# Shaping a nanobody against a Suillus inhibitor I9 domain

An isoleucine on a loop of the target, an inhibitor I9 domain-containing protein from Suillus, is where CDR1, CDR2 and the framework of the starting nanobody converge.

Target: MPKFIVSLQSGADYEATTREIKKQGGSIVDDSMKIIGMITVQMSDEGASSLKSLSSDIISVEPDQEVTIQAA

Starting nanobody: EVQLVESGGGLVQPGGSLTLSCAASGFTLSDFINAWYRQAPGKKRELVAGIFRDGGTAYADSVKGRFTISRDNAKNSVYLQMNSLRAEDTAVYYCAAIKIDTPLRRLIEYWGQGTLVTVSS

Predicted structure:
């Protein structure tokens, strides 16, 4: 499943937002920056595309582009 | 050249106060979320305070009510006012600027080198 960075407004309801993400089939993979409104989630493209319309606290949902180091 | 420079750290007694400053150059600080992190010896770096692009603020529970983050856009600087300091606040404090770069669709993080705060009798 792809990863996305979900950006939240200041004052967002983090618990309600994470409930909605899980309801859409997503999982929280990194919440170390939740105080500043950034969480990394793993979910389908379809689930991610619907998040912004389902929560007014979500500013954006963007793909988390990873730098891949090739292994031999 | 992108740079964040922290200052204002030092030795302070418990119950004392310090103000940390972070000056940015080479970019506009208010285009980013601005944050203060700290790392105590032998511990993981932790996020203690943030200020959003719209000016909203948020704090870790451990510092709520004691620390205040602020930003001066004209000076391209962010500040951390630390009051009622405790021994457990002893750490290296780091300034960070963080945003999602829309054209690149990835997280951009800039970090300072840190400033030491020691709270000791």
């Amino acid at each position: 499943m792809p990863k996305f960075i979900v950006s939240l407004q200041s004052g967002a309801d983090y618990e309600a937002t994470t409930r909605e993400i899980k309801k859409q089939g997503g999982s929280i993979v990194d919440d170390s920056m939740k105080i500043i409104g950034m969480i990394t989630v793993q979910m389908s493209d379809e689930g991610a595309s619907s998040l912004k319309s389902l929560s007014s606290d979500i500013i954006s949902v963007e793909p988390d582009q990873e730098v891949t180091i090739q292994a031999a | 050249e992108v740079q964040l420079v922290e200052s204002g750290g030092g030795l302070v007694q418990p119950g004392g106060s310090l103000t940390l400053s972070c000056a940015a150059s080479g970019f506009t600080l208010s285009d980013f979320i601005n944050a203060w992190y700290r790392q105590a010896p032998g511990k993981k770096r932790e996020l203690v305070a943030g200020i959003f692009r719209d000016g909203g603020t948020a704090y870790a529970d451990s510092v709520k009510g004691r620390f205040t983050i602020s930003r001066d856009n004209a000076k391209n600087s962010v500040y951390l006012q630390m009051n009622s300091l405790r021994a457990e606040d002893t750490a290296v404090y780091y300034c960070a600027a963080i945003k999602i770069d829309t054209p690149l669709r990835r997280l951009i993080e800039y970090w300072g080198q840190g400033t030491l705060v020691t709270v000791s009798s």

All structures and outcomes here are computed predictions of the interface, untested by experiment. Numbering is sequential along each chain, not an antibody scheme.

That isoleucine is Ile36, met by the binder's Ile33, Leu47 and Phe52. CDR3 covers target Met38 and Ile5, and its Arg105 forms a salt bridge with target Glu62. Each mutant is made from the current lead, initially this design, and compared with it. Mutated residues are always the binder's, and their contact partners the target's.

## Phe52 to Tyr

Phe52 in CDR2 lies against Gln9, Ser10, Ile36 and Gly37. With tyrosine, predicted binding is essentially unchanged, and the mutation is not kept. New hydrogen bonds reach the backbone of Ile35 and Gly37, but may only repay the cost of desolvating the hydroxyl.

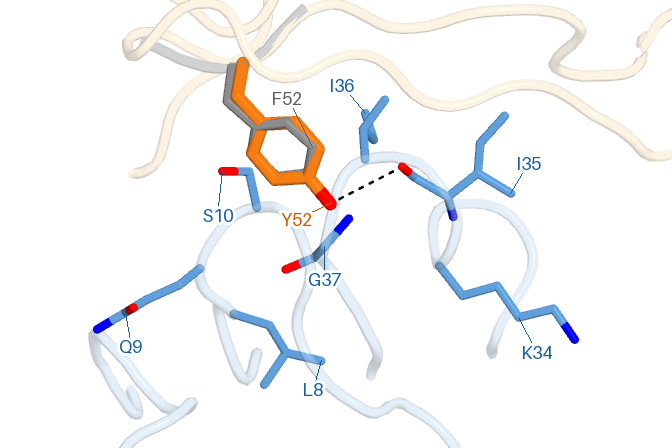
Phe52 to Tyr, old side chain gray and new orange, with target residues including Ile35, Ile36 and Gly37 in blue. Throughout, dashed lines are the polar contacts of just the one model drawn; a bond that most other predictions lack is treated as absent in the text.

## Tyr110 to Met

Tyr110, at the end of CDR3, has no lasting contact with the target. The mutation is computed to be neutral and is set aside. Methionine finds no partner either.

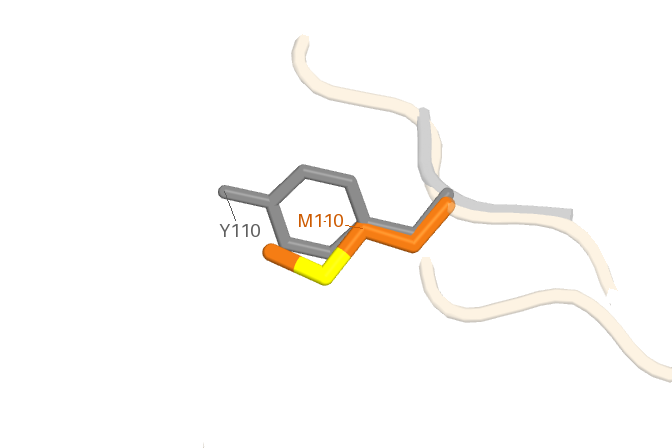
Tyr110 to Met, with no target residue near enough to draw.

## Asp54 to Thr and Ile100 to Met

Asp54 in CDR2 hydrogen-bonds to Ser10, while Ile100 in CDR3 touches Ile5 and Glu62. The pair is disfavored by the calculation. The mutant cannot be placed reliably, so contacts offer no explanation.

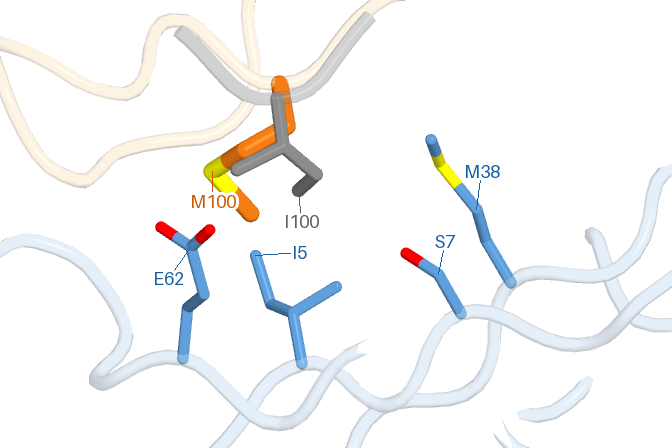
Ile100 to Met in the double mutant, near target Ile5 and Glu62.

## Lys99 to Gly

Lys99 in CDR3 only grazes Met38. Predicted binding stays about the same, so lysine remains. Glycine makes no steady contact, although binder Arg106 now meets Gln65. The lysine side chain apparently contributes little.

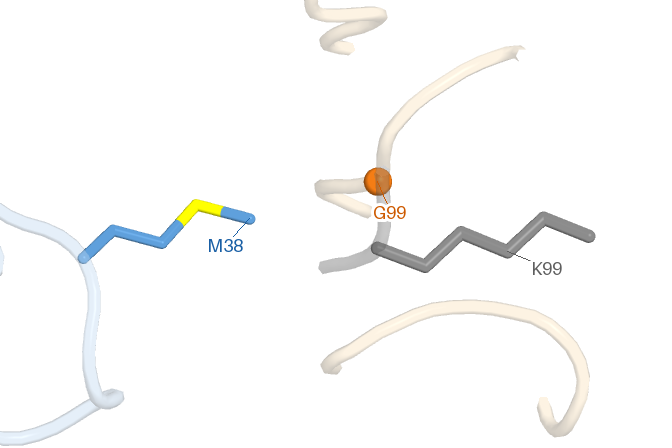
Lys99 to Gly beside target Met38.

## Ile100 to Met

Ile100, against Ile5 and Glu62, now changes alone. The calculation has no clear preference, and isoleucine stays. Methionine keeps both contacts, and its neutrality suggests that the earlier double mutant suffered from Thr54 or from the combination.

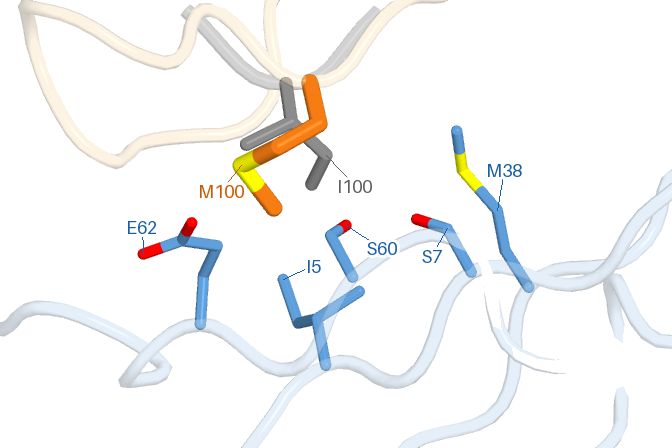
Ile100 to Met with target Ile5, Met38 and Glu62.

## Glu109 to Lys

Glu109 in CDR3 sits at the fringe of Met33. The lysine mutant is predicted to bind more tightly and becomes the current lead.

Lys109 rests on Met33, forms a salt bridge with Glu66, and makes backbone hydrogen bonds with Val67 and Ile69. Reversing the charge probably removes a repulsion from Glu66, letting CDR3 pair with that target strand. Elsewhere, binder Gln3 reaches Ala72, Arg105 settles against Glu62 and Arg106 against Gln65, while Asp54 loses its bond to Ser10.

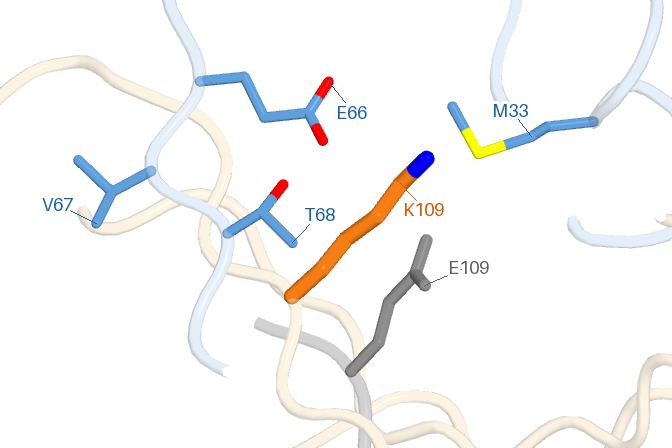
Glu109 to Lys with target Met33, Glu66 and Val67.

## Phe52 to Leu

In this lead, Phe52 covers Ser10, Ile36 and Gly37. Leucine is computed to be unfavorable. It retains only Ile36, suggesting that a broad ring is needed to span the two target loops.

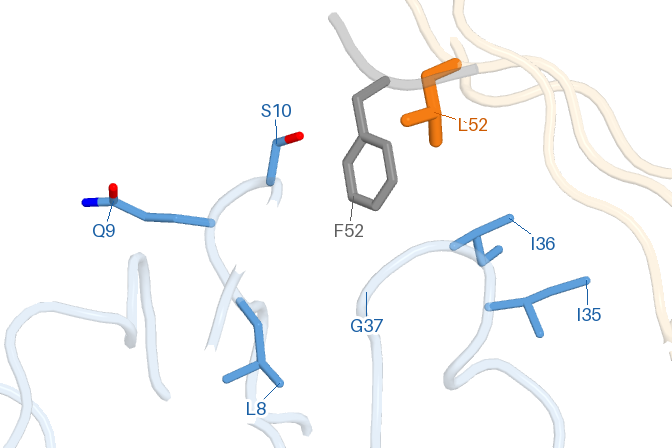
Phe52 to Leu near target Ser10, Ile36 and Gly37.

## Asp54 to Ile and Leu107 to Phe

Asp54 now just brushes Ser10. Leu107 in CDR3 nestles among Ile5, Met38 and Glu66, its backbone paired with Gln65 and Val67. Predicted binding is greatly reduced, and no dependable complex emerges. Phenylalanine may crowd the leucine's site, but the two effects cannot be separated.

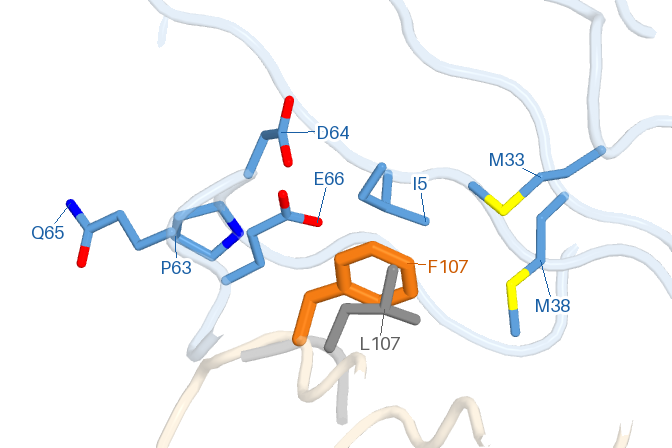
Leu107 to Phe among target Ile5, Met38 and Glu66.

## Leu107 to Val

Valine shortens the side chain lying on Ile5, Met38 and Glu66. This mutant is predicted to bind more weakly. The backbone pairing and Ile5 contact survive, but Met38 and Glu66 are lost, and binder Ile100 shifts from Ile5 and Glu62 to Met38. Valine seems too short to fill the site.

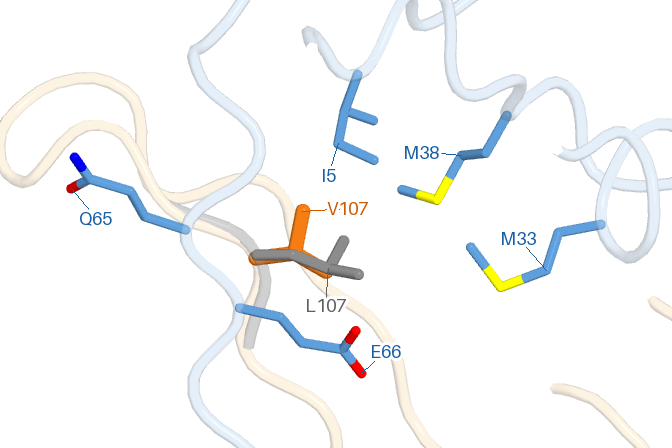
Leu107 to Val with target Ile5, Met38 and Gln65.

## Lys109 to Tyr

Lys109 holds Met33, Glu66 and the backbone of Val67 and Ile69. The calculation disfavors tyrosine. Of those contacts only Met33 remains, and binder Leu107 also loses its backbone bond to Gln65. The positive charge probably helps hold the paired strands together.

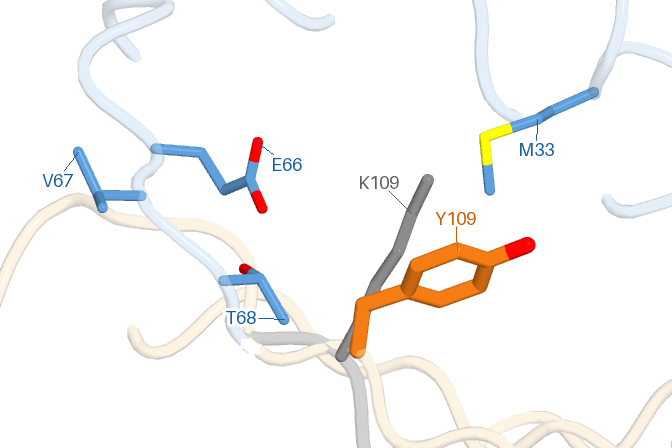
Lys109 to Tyr beside target Met33 and Glu66.

## Ile33 to Pro

Ile33 in CDR1 leans on Ile36. Proline is computed to be strongly unfavorable, leaving the binding geometry uncertain. It may both weaken the hydrophobic contact and distort the backbone, since it has no amide hydrogen and little torsional freedom.

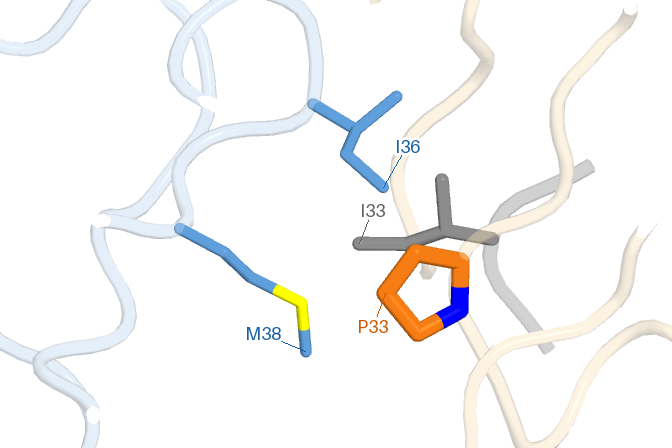
Ile33 to Pro near target Ile36 and Met38.

## Ile98 to Tyr and Leu107 to His

Both CDR3 residues touch Met38, and Leu107 also meets Ile5 and Glu66. Together the mutations reduce predicted binding. Tyr98 spreads over Met33, Ile36 and Met38. His107 touches Asp64 and hydrogen-bonds to Glu66, but gives up Ile5, Met38 and the backbone bond to Gln65. That loss may outweigh the gains, though neither mutation is tested alone.

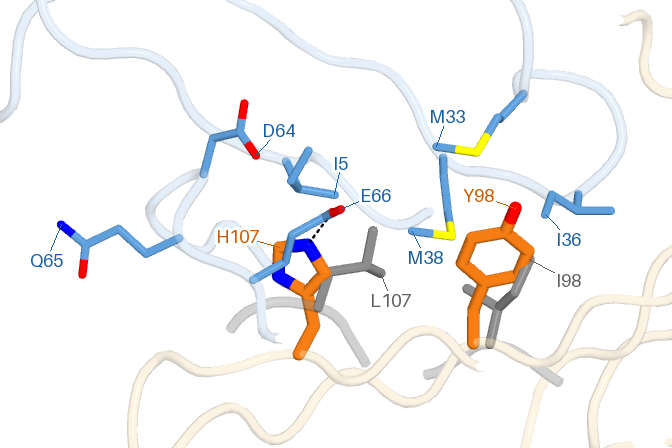
Ile98 to Tyr and Leu107 to His with target Ile36, Met38 and Glu66.

## Ala58 to Trp and Leu107 to His

Ala58 in CDR2 touches Ile35, and Leu107 occupies the patch around Ile5 and Met38. This pair is predicted to bind much more weakly, with no trustworthy arrangement to inspect. Tryptophan's bulk may compound the cost of a polar residue at 107.

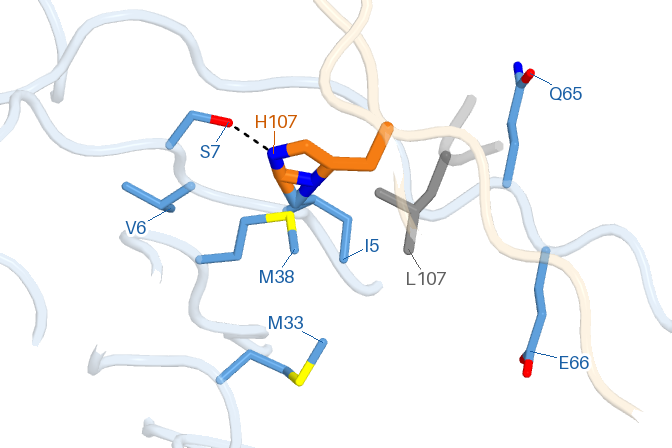
Leu107 to His in the double mutant, near target Ile5, Met38 and Glu66.

## Tyr110 to Gly

In the current lead, Tyr110 lies against Ile69. Glycine is heavily disfavored by the calculation, and the mutant's placement is unresolved. Removing the side chain probably uncovers Ile69 and loosens the backbone beside binder Lys109.

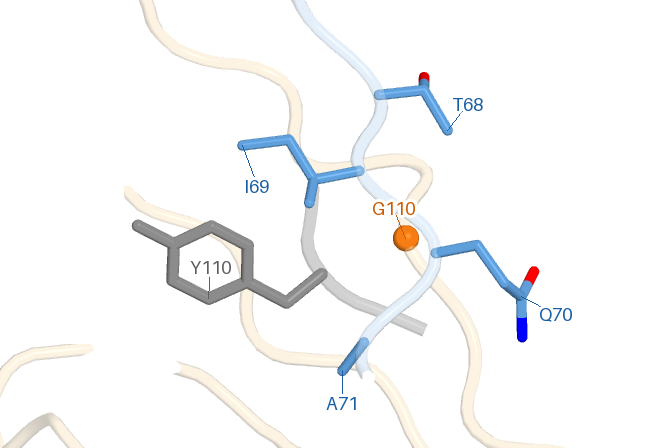
Tyr110 to Gly, laid onto the earlier design's pose, beside target Ile69 and Gln70.

## Leu107 to Pro

Leu107 contributes both hydrophobic packing and backbone bonds to Gln65 and Val67. With proline, predicted binding falls sharply. No reliable model results, but proline cannot donate a backbone hydrogen bond and would be expected to interrupt the pairing.

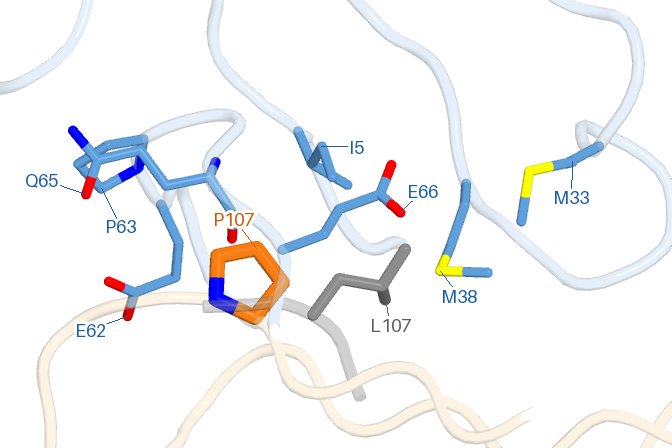
Leu107 to Pro with target Ile5, Met38 and Gln65.

## Phe52 to Tyr and Gly56 to Ala

Phe52 covers Ser10, Ile36 and Gly37, while its CDR2 neighbor Gly56 scarcely reaches Ser10. Predicted binding is improved, and both mutations join Lys109 in the current lead.

Tyr52 again bonds to the backbone of Ile35 and Gly37, Ala56 stays marginal, and binder Asp54 regains its bond to Ser10. Alanine may stiffen the loop, or tyrosine may count for more with CDR3 anchored. Tyrosine alone is neutral in the starting design and alanine is untested alone, so neither can take the credit.

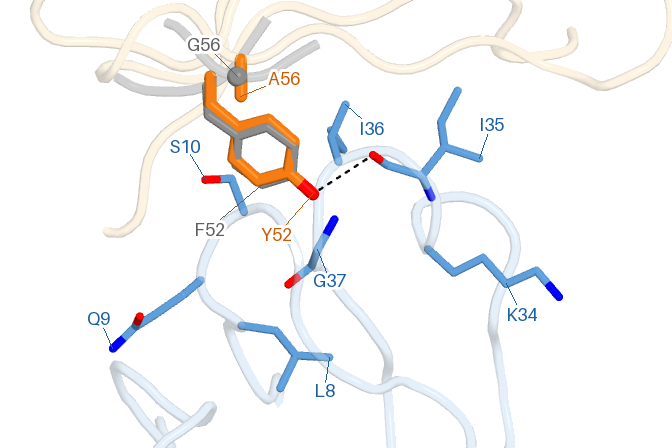
Phe52 to Tyr and Gly56 to Ala with target Ser10, Ile35 and Gly37.

## Arg105 to Trp and Leu107 to Lys

Arg105 pairs with Glu62 and touches Pro63, and Leu107 sits on Ile5, Met38 and Glu66. The combination is computed to be very unfavorable. Without a credible structure, the likely explanation is a lost salt bridge together with a charge placed on a hydrophobic patch.

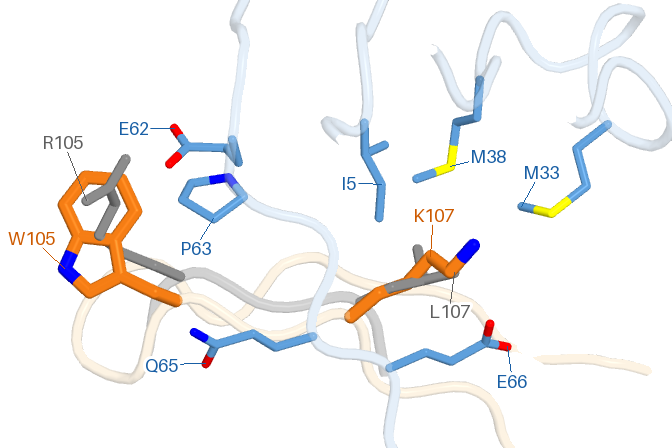
Arg105 to Trp and Leu107 to Lys near target Ile5, Met38 and Glu62.

## Tyr110 to Met

Methionine again replaces Tyr110, which this time rests on Ile69. The mutant is predicted to bind far more tightly and becomes the current lead.

Met110 keeps the Ile69 contact. In the binder's framework, Leu4 gains a backbone bond to Ala71, while Gln113 loses its bond to that residue and Trp111 leaves Gln70. A flexible side chain may let the target's tail settle better, though these contacts hardly explain so large a gain. The same mutation is neutral in the starting design, probably because position 110 is not yet engaged there.

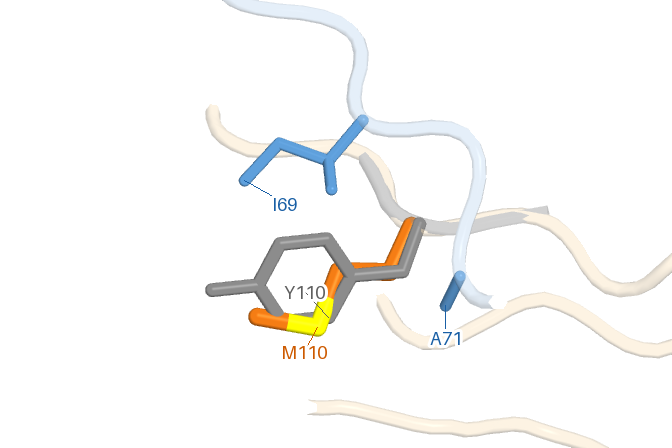
Tyr110 to Met beside target Ile69 and Ala71.

## What this target wants from a binder

The best design carries Tyr52, Ala56, Lys109 and Met110, and its predicted binding is greatly improved over the start.

Final nanobody: EVQLVESGGGLVQPGGSLTLSCAASGFTLSDFINAWYRQAPGKKRELVAGIYRDGATAYADSVKGRFTISRDNAKNSVYLQMNSLRAEDTAVYYCAAIKIDTPLRRLIKMWGQGTLVTVSS

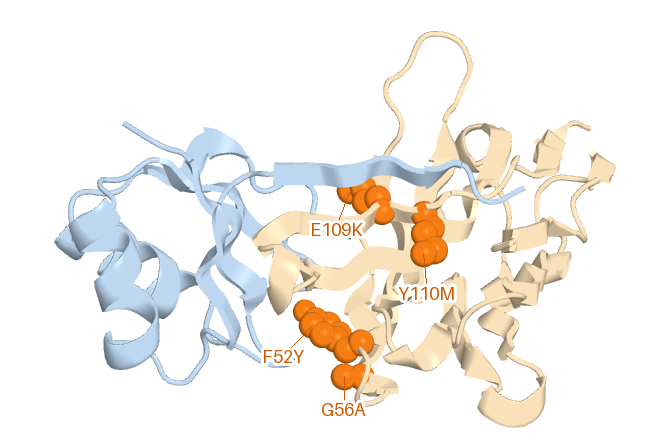
The final complex, target pale blue and binder pale orange, with side chains that differ from the start as orange spheres.

The predictions favor a binder that pairs its backbone with the target from Gln65 to Ala71, using positions 107, 109 and 111, with help from Leu4. Along that stretch they prefer leucine at 107 over target Ile5 and Met38, lysine at 109 opposite Glu66, and methionine at 110 against Ile69. Arg105 supplies another positive charge, facing target Glu62.

Around the target's Ile35 and Ile36, the favored design keeps hydrophobic Ile33, Leu47, Ala58 and Ile98. It has an aromatic ring at 52, best as tyrosine accompanied by Ala56, and retains Asp54 for target Ser10.

The calculations argue against proline at 33 or 107, glycine at 110, smaller side chains at 52 or 107, and giving up the positive charge at 109. Aromatic, polar or charged residues at 107 also look unpromising, although they appear only in double mutants.